Side-chain preferences of a minibinder directed at a barstar domain

A loop tryptophan is the most distinctive residue of the site considered here, which also includes a short helix bearing aspartates and a threonine. The target is a barstar (barnase inhibitor) domain-containing protein from Actinomycetes, and the binder is a helical design of 90 residues.

Target sequence: MDIDHHGAAAVRTGVQRGHRAFSEPVSDPRAGYSAVMTNSKLTVDLRGRRIETLDDFWDAVTEPCGLPEWFGRNLDAWSDTIHTRGISEEIDRHDILVVHVEHRGLFDKNHHEGQILADIFDGDQNQLVVHVGA

Starting binder sequence: RLMRRLRRDFRADPEFGRRFFRVLYAAQEEEPGPSRREIAEAIAEELGFDLEEVLELDEDDPRYERFREAFRRRLETLLERVLRRLRRRR

Predicted structure:
């Protein structure tokens, strides 16, 4: 299982709530600011966290992904967030989302809901990296 | 299909995206809540459109433009009406 965990070292403080989100142009990065930030990547490293249920996963990603209080806390809402966009300013500022998790708990192969969640990541712009033992 | 079309609009106007999803999730808070299709159909009906017809229009079509503009302008009013109507049917 070859896994890219580059850039996952820093735990972000929770005060990164898009302080300047709408004072700058929020148009397509391609529209007036063409591709200057190619391969912009948000890395969310959840290794070391005890994630046994979907609720545990929502709790774990809320701060690093800047999810609003009204986030739907379900699989459809996650798909909306990473594919449709328009929910999280932090995710939307990046081209690529990479989430690192351990191969246990929710992400054990025998866990049905964990498999559904993993399938929502597309392996391209939205990657889930499942680490097998450190 | 509709969500994929909205992606471009939400990138151009993130505040609209947040309002839209806040509305959608509030409508789905009850379990079992209305489906996304039921909500979309109710919104189109309130605006005087047929959802299936709207989904077949090109993004450049003047009719789609009118639908989008009406939807943006009336979003909060539509939320209240749609939620009230769907709750009564349950």
């Amino acid at each position: 299982m070859d896994i890219d965990h580059h850039g996952a070292a820093a735990v972000r403080t929770g005060v990164q709530r898009g302080h300047r989100a709408f004072s700058e142009p929020v148009s397509d990065p391609r529209a007036g600011y063409s591709a200057v930030m190619t391969n912009s990547k948000l890395t969310v490293d959840l290794r070391g966290r005890r994630i046994e249920t979907l609720d545990d996963f929502w709790d774990a990603v809320t701060e690093p992904c800047g999810l609003p209080e009204w986030f739907g806390r379900n699989l459809d809402a996650w798909s909306d967030t990473i594919h449709t966009r328009g929910i999280s300013e932090e995710i939307d500022r990046h081209d690529i989302l990479v989430v690192h998790v351990e191969h246990r708990g929710l992400f054990d192969k025998n866990h049905h809901e964990g498999q559904i969640l993993a399938d929502i990541f597309d392996g391209d712009q939205n990657q889930l990296v499942v680490h097998v033992g450190a | 299909r509709l969500m994929r079309r909205l992606r471009r609009d939400f990138r151009a106007d993130p505040e609209f995206g947040r309002r839209f999803f806040r509305v959608l999730y509030a409508a789905q808070e009850e379990e079992p809540g209305p489906s996304r299709r039921e909500i979309a159909e109710a919104i189109a009906e309130e605006l005087g459109f047929d959802l299936e017809e709207v989904l077949e229009l090109d993004e450049d079509d003047p009719r789609y433009e009118r639908f989008r503009e009406a939807f943006r302008r009336r979003l909060e009013t539509l939320l209240e009406r749609v939620l009230r109507r769907l709750r009564r049917r349950r």

All structures and effects on binding described here come from computational prediction, and none has been measured. Each trial modifies the best design so far, called the parent sequence.

Trial 1 makes the substitution F21D in binder helix 2, where Phe21 rests against the target's Trp70, Asp80, Thr84 and Ile87. In predicted binding, F21D makes the binder inferior to the parent sequence. The variant cannot be placed reliably, probably because a small carboxylate leaves nonpolar surface uncovered and repels target Asp80.

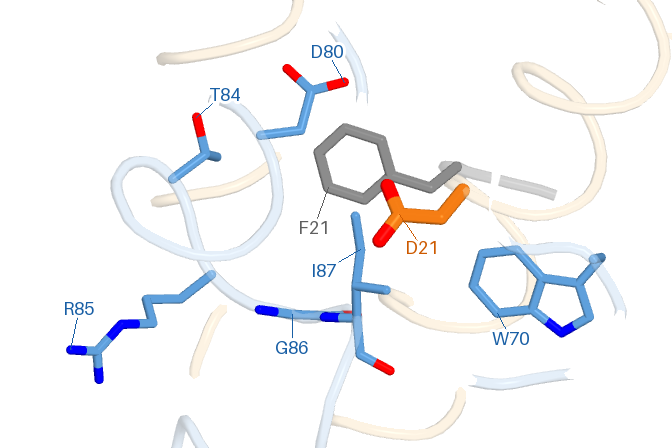
F21D overlaid on the parent pose near target Trp70, Asp80, Thr84 and Ile87, with the old side chain gray, the new one orange and target residues blue. Throughout, dashed lines are the polar contacts of just the one model drawn; the text goes by what most predictions agree on, which may be fewer bonds.

Trial 2 is R7Q+Y25I. Binder Arg7, in helix 1, touches target Thr84 and hydrogen bonds to the His83 backbone. Binder Tyr25, in helix 2, lies against target Trp70, Phe71, Gly72, Ala77 and Ile87 and hydrogen bonds to Asp80. The variant is predicted to perform worse than the parent sequence, and its position is uncertain. Isoleucine lacks tyrosine's ring and hydroxyl, a plausible cause, although either substitution could contribute.

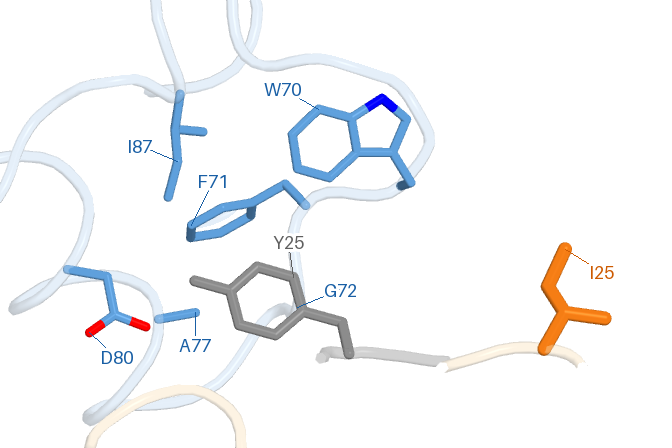
Y25I overlaid on the parent pose among target Trp70, Phe71, Gly72, Ala77, Asp80 and Ile87.

Trial 3, R22M, replaces a helix 2 arginine that leans on target Trp70. Checked in silico, it looks like a downgrade. No dependable binding mode emerges, which suggests that methionine cannot replace the attraction between a cationic guanidinium and an indole ring.

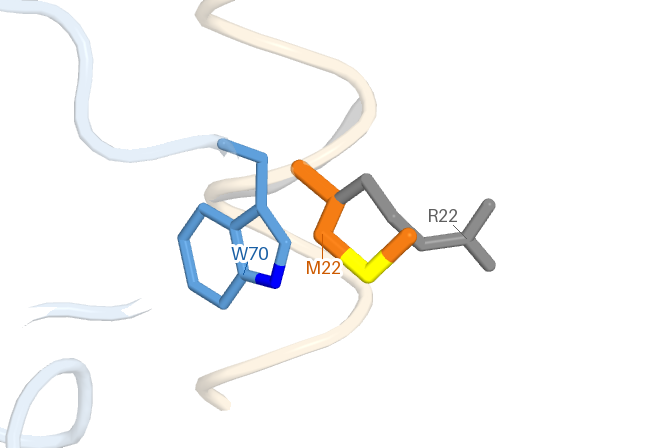
R22M beside target Trp70.

Trial 4, F16L+R89A, alters residues in binder helices 2 and 5 that have no persistent contact with the target. This binder is predicted to outbind the parent sequence, and both substitutions are carried forward. Neither new residue engages the target consistently, so the contacts do not explain the gain.

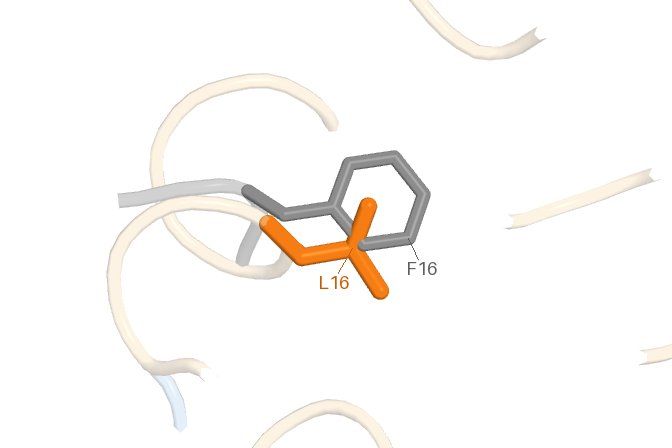
F16L, with no target residue near enough to draw.

Trial 5 is R18F+R36E. Binder Arg18, in helix 2, touches target Trp70, shares a backbone hydrogen bond with Gly86 and forms a salt bridge with Glu89. Binder Arg36, in helix 3, touches target Asp76 and pairs with Asp80. Predicted binding deteriorates sharply, leaving no well-defined complex. Removing both salt bridges and setting a carboxylate near the aspartates is the likely cause, though the two effects cannot be separated.

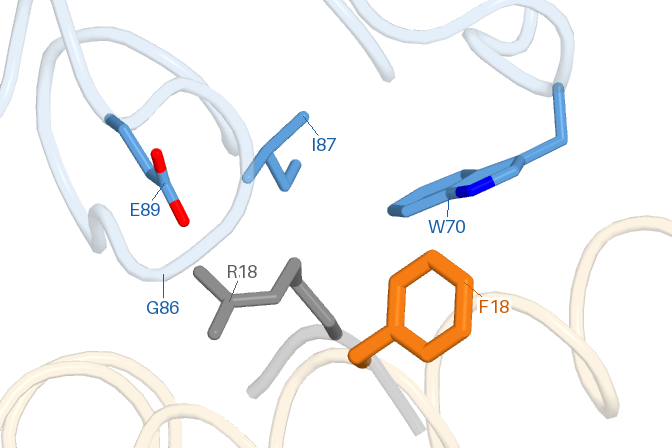
R18F overlaid on the parent pose near target Trp70, Gly86, Ile87 and Glu89.

Trial 6, P14S, changes a helix 2 proline that only grazes target Gly86. The substitution is expected to make the binder far inferior to the parent sequence, and no reliable placement is found. So slight a contact hardly explains this; proline's rigidity may help to position the helix.

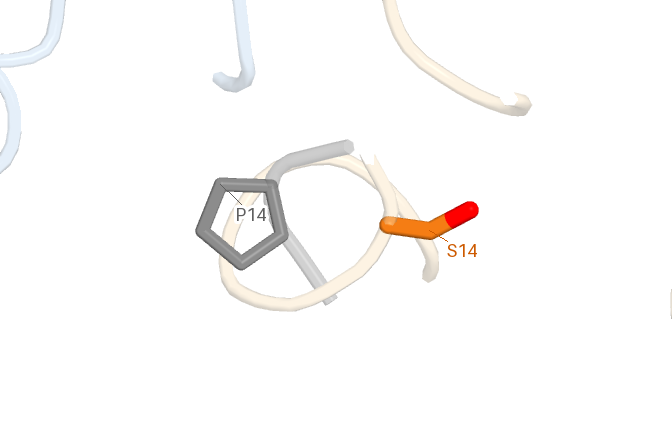
P14S overlaid on the parent pose, with no target residue near enough to draw.

Trial 7, R36H+L57E, changes the binder arginine facing target Asp76 and Asp80, along with a loop leucine that has no lasting target contact. The modelled variant performs far worse than the parent sequence, and its contacts cannot be assigned. Histidine, shorter and mostly neutral, probably cannot sustain the salt bridge, but L57E may also matter.

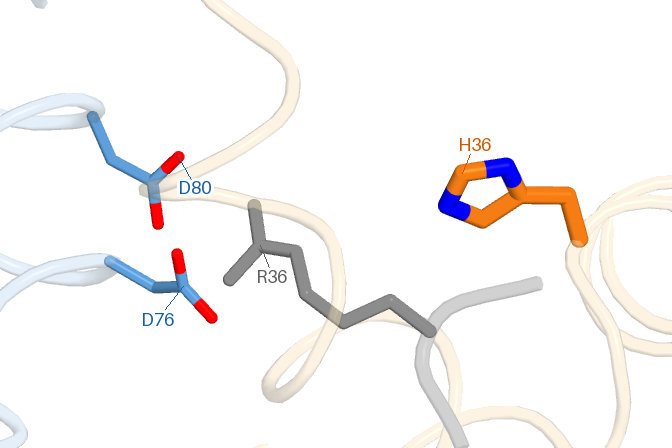
R36H overlaid on the parent pose near target Asp76 and Asp80.

Trial 8 is R11S+R18K. Binder Arg11, in helix 1, sits near the similarly charged target Arg85, while binder Arg18 engages target Trp70, Gly86 and Glu89. In silico, the pair looks like a large downgrade, with no settled binding mode. Lysine keeps the charge, so either the flat guanidinium matters at position 18 or Arg11 contributes more than its charged neighbour would suggest.

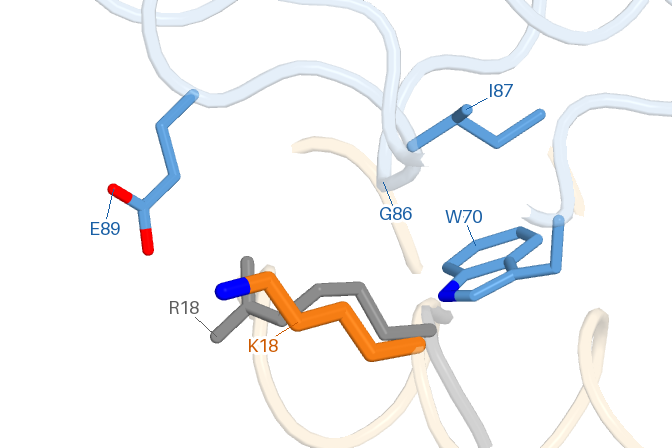
R18K overlaid on the parent pose near target Trp70, Gly86, Ile87 and Glu89.

Trial 9, P14T+R22W, replaces the binder proline near target Gly86 and the arginine on target Trp70. This binder is predicted to underperform the parent sequence by a wide margin, and it cannot be positioned with confidence. Both positions were sensitive when changed alone, so lost rigidity and lost charge are both plausible causes.

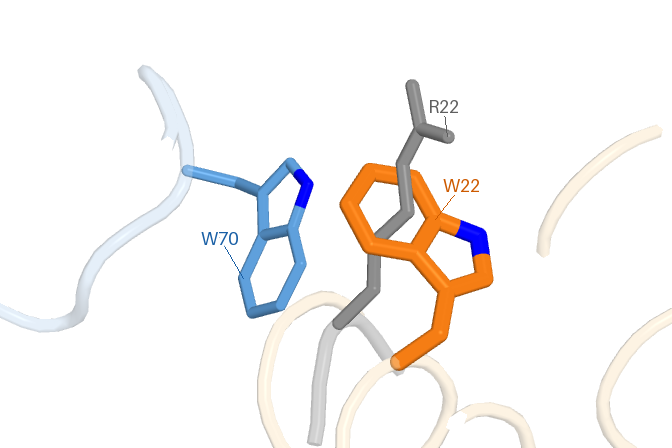
R22W overlaid on the parent pose beside target Trp70.

Trial 10, R22T, changes only that arginine on target Trp70. Computed binding deteriorates greatly, and the arrangement of the complex becomes uncertain. Threonine is short, uncharged and a poor helix former, which may explain why it serves badly here.

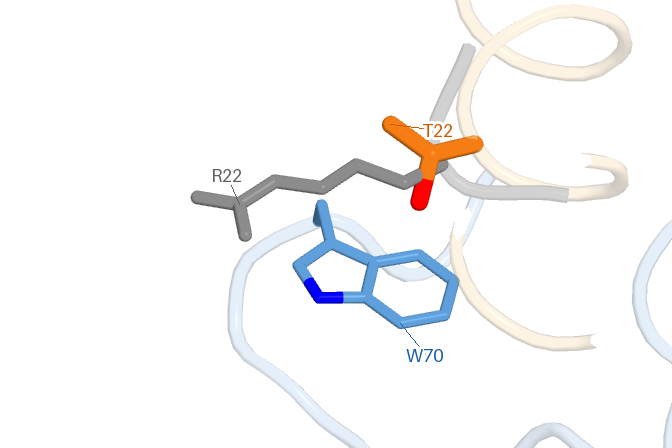
R22T overlaid on the parent pose beside target Trp70.

Trial 11 introduces L6F+R7S in binder helix 1. Leu6 has no regular target contact, and Arg7 at this stage touches only target Thr84. In predicted binding, the pair makes the binder superior to the parent sequence, and both substitutions are kept. Binder Ser7 touches target Thr84 and hydrogen bonds to its backbone, while Phe6 forms no stable contact. Elsewhere, binder Arg18 gains contact with target Ile87, and binder Arg36 a salt bridge with target Asp76. The smaller serine may permit a closer fit, although Phe6 could act indirectly.

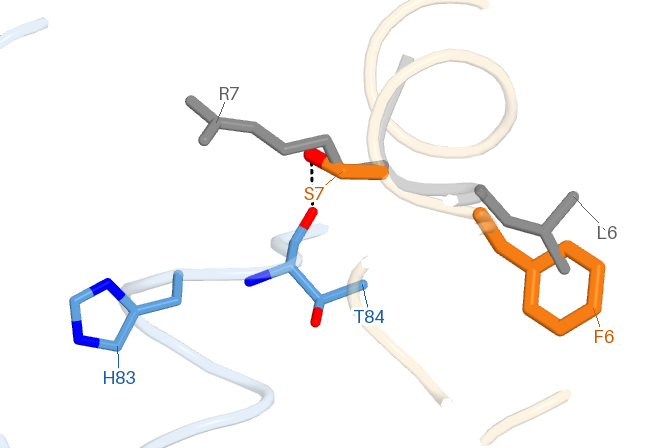
L6F+R7S near target His83 and Thr84.

Trial 12, S7E+F21L, changes that serine on target Thr84 and the binder phenylalanine among target Trp70, Asp80, Thr84 and Ile87. The variant is predicted to perform far worse than the parent sequence, and it yields no trustworthy complex. Glutamate may fit poorly against the target backbone, and leucine may not fill the space left by the ring; the trial does not distinguish these.

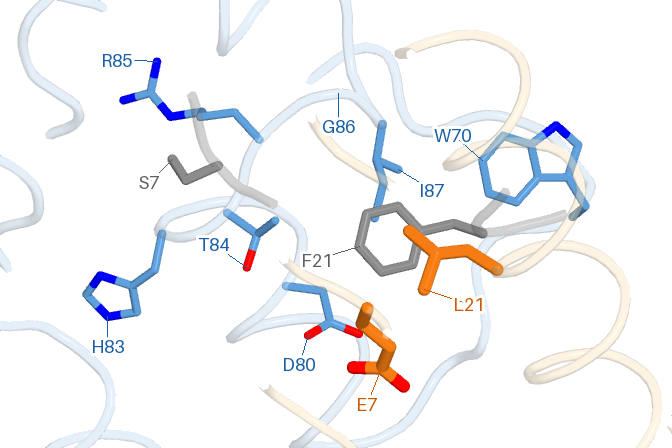
S7E+F21L near target Trp70, Asp80, His83, Thr84 and Ile87.

Trial 13, D9H, replaces a helix 1 aspartate without sustained target contact. Checked in silico, it looks like a large upgrade, and the variant becomes the parent sequence. The histidine makes no sustained contact either, and binder Arg36 loses its salt bridge with target Asp76. The contacts thus offer no explanation, though an effect on the binder's own fold or charge is possible.

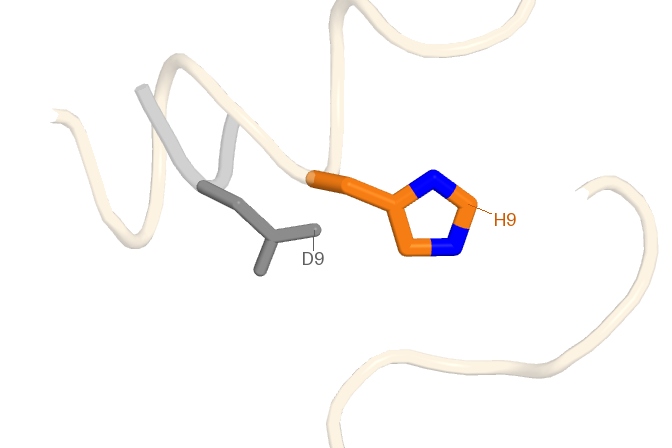
D9H, with the earlier binder overlaid on the new pose and no target residue near enough to draw.

Trial 14 is M3I+V82I. Binder Met3, in helix 1, lies against target Asp80 and makes a backbone hydrogen bond with Thr84, whereas binder Val82, in helix 5, has no consistent target contact. This binder is expected to fall far short of the parent sequence. Its Ile3 only brushes those two target residues, and its Ile82 remains unengaged. A branched side chain probably lacks methionine's reach, though V82I cannot be excluded as a cause.

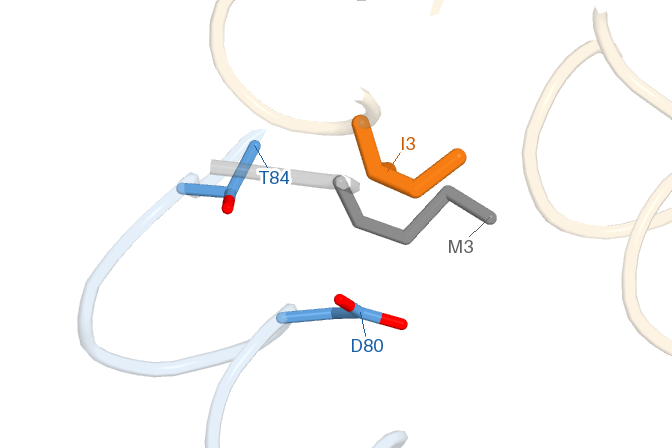
M3I near target Asp80 and Thr84.

Trial 15, R1A+R22V, changes the binder's first residue, which has no persistent target contact, and again the arginine on target Trp70. Predicted binding deteriorates markedly. Valine still touches the tryptophan, but binder Arg18 loses contact with target Ile87. Although R1A may contribute, the result fits the view that nonpolar contact alone is insufficient at position 22.

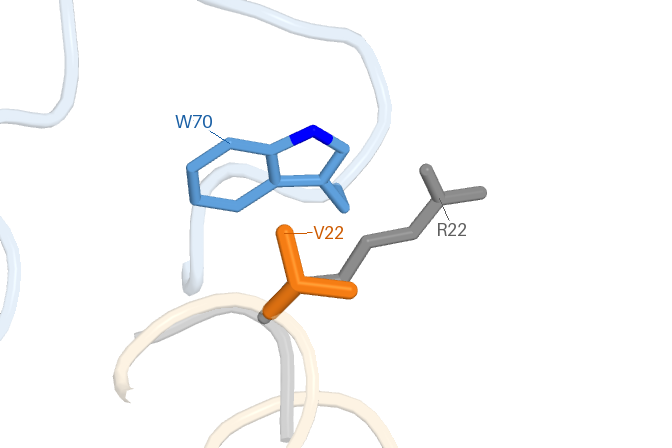
R22V beside target Trp70.

Trial 16, F21Y, adds a hydroxyl to the binder ring lying among target Trp70, Asp80, Thr84 and Ile87. By computation, this makes the binder far inferior to the parent sequence. Tyrosine exchanges packing against target Thr84 for a hydrogen bond and keeps the ring's other contacts. However, binder Met3 and Phe10 lose their interactions with target Thr84, and binder Arg18 loses target Ile87. Accommodating the hydroxyl apparently disturbs more than the new bond repays.

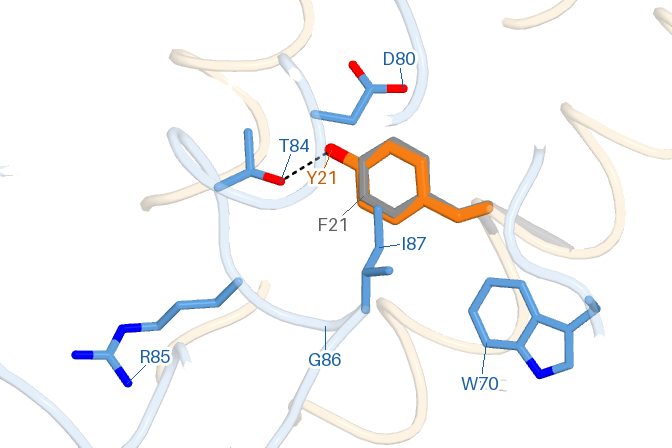
F21Y near target Trp70, Asp80, Thr84 and Ile87, with the earlier binder overlaid on the new pose.

The best design is therefore that of trial 13, carrying L6F+R7S+D9H+F16L+R89A. It is predicted to bind far better than the starting design, and its interface is modelled with confidence.

Final binder sequence: RLMRRFSRHFRADPELGRRFFRVLYAAQEEEPGPSRREIAEAIAEELGFDLEEVLELDEDDPRYERFREAFRRRLETLLERVLRRLRRAR

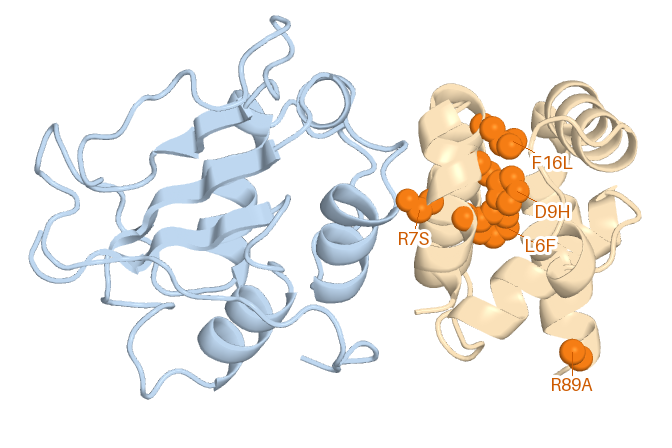
The final complex, with the target pale blue, the binder pale orange and side chains that differ from the start shown as orange spheres.

For this target, the predictions favor an aromatic centre flanked by arginines. Binder Phe21 covers target Trp70, Asp80, Thr84 and Ile87, and binder Tyr25 extends that surface while hydrogen bonding to Asp80. Binder Arg22 rests on the tryptophan, Arg18 pairs with target Glu89, and Arg36 pairs with target Asp80. Single substitutions support the choices at positions 21 and 22, whereas the evidence for 18, 25 and 36 comes from paired changes.

Binder helix 1 holds the target segment from His83 to Arg85 through Met3, Arg4, Ser7, Phe10 and Arg11, with Ser7 and Arg11 bonding to the target's His83 backbone in the final model. The favored design has a long, flexible side chain at position 3, a small polar one at 7, histidine at 9 and proline at 14, the last two mattering despite little or no contact. The predictions argue against a charge or hydroxyl at position 21, against replacing the arginines at 18, 22 and 36, and against acidic side chains facing the target's aspartates.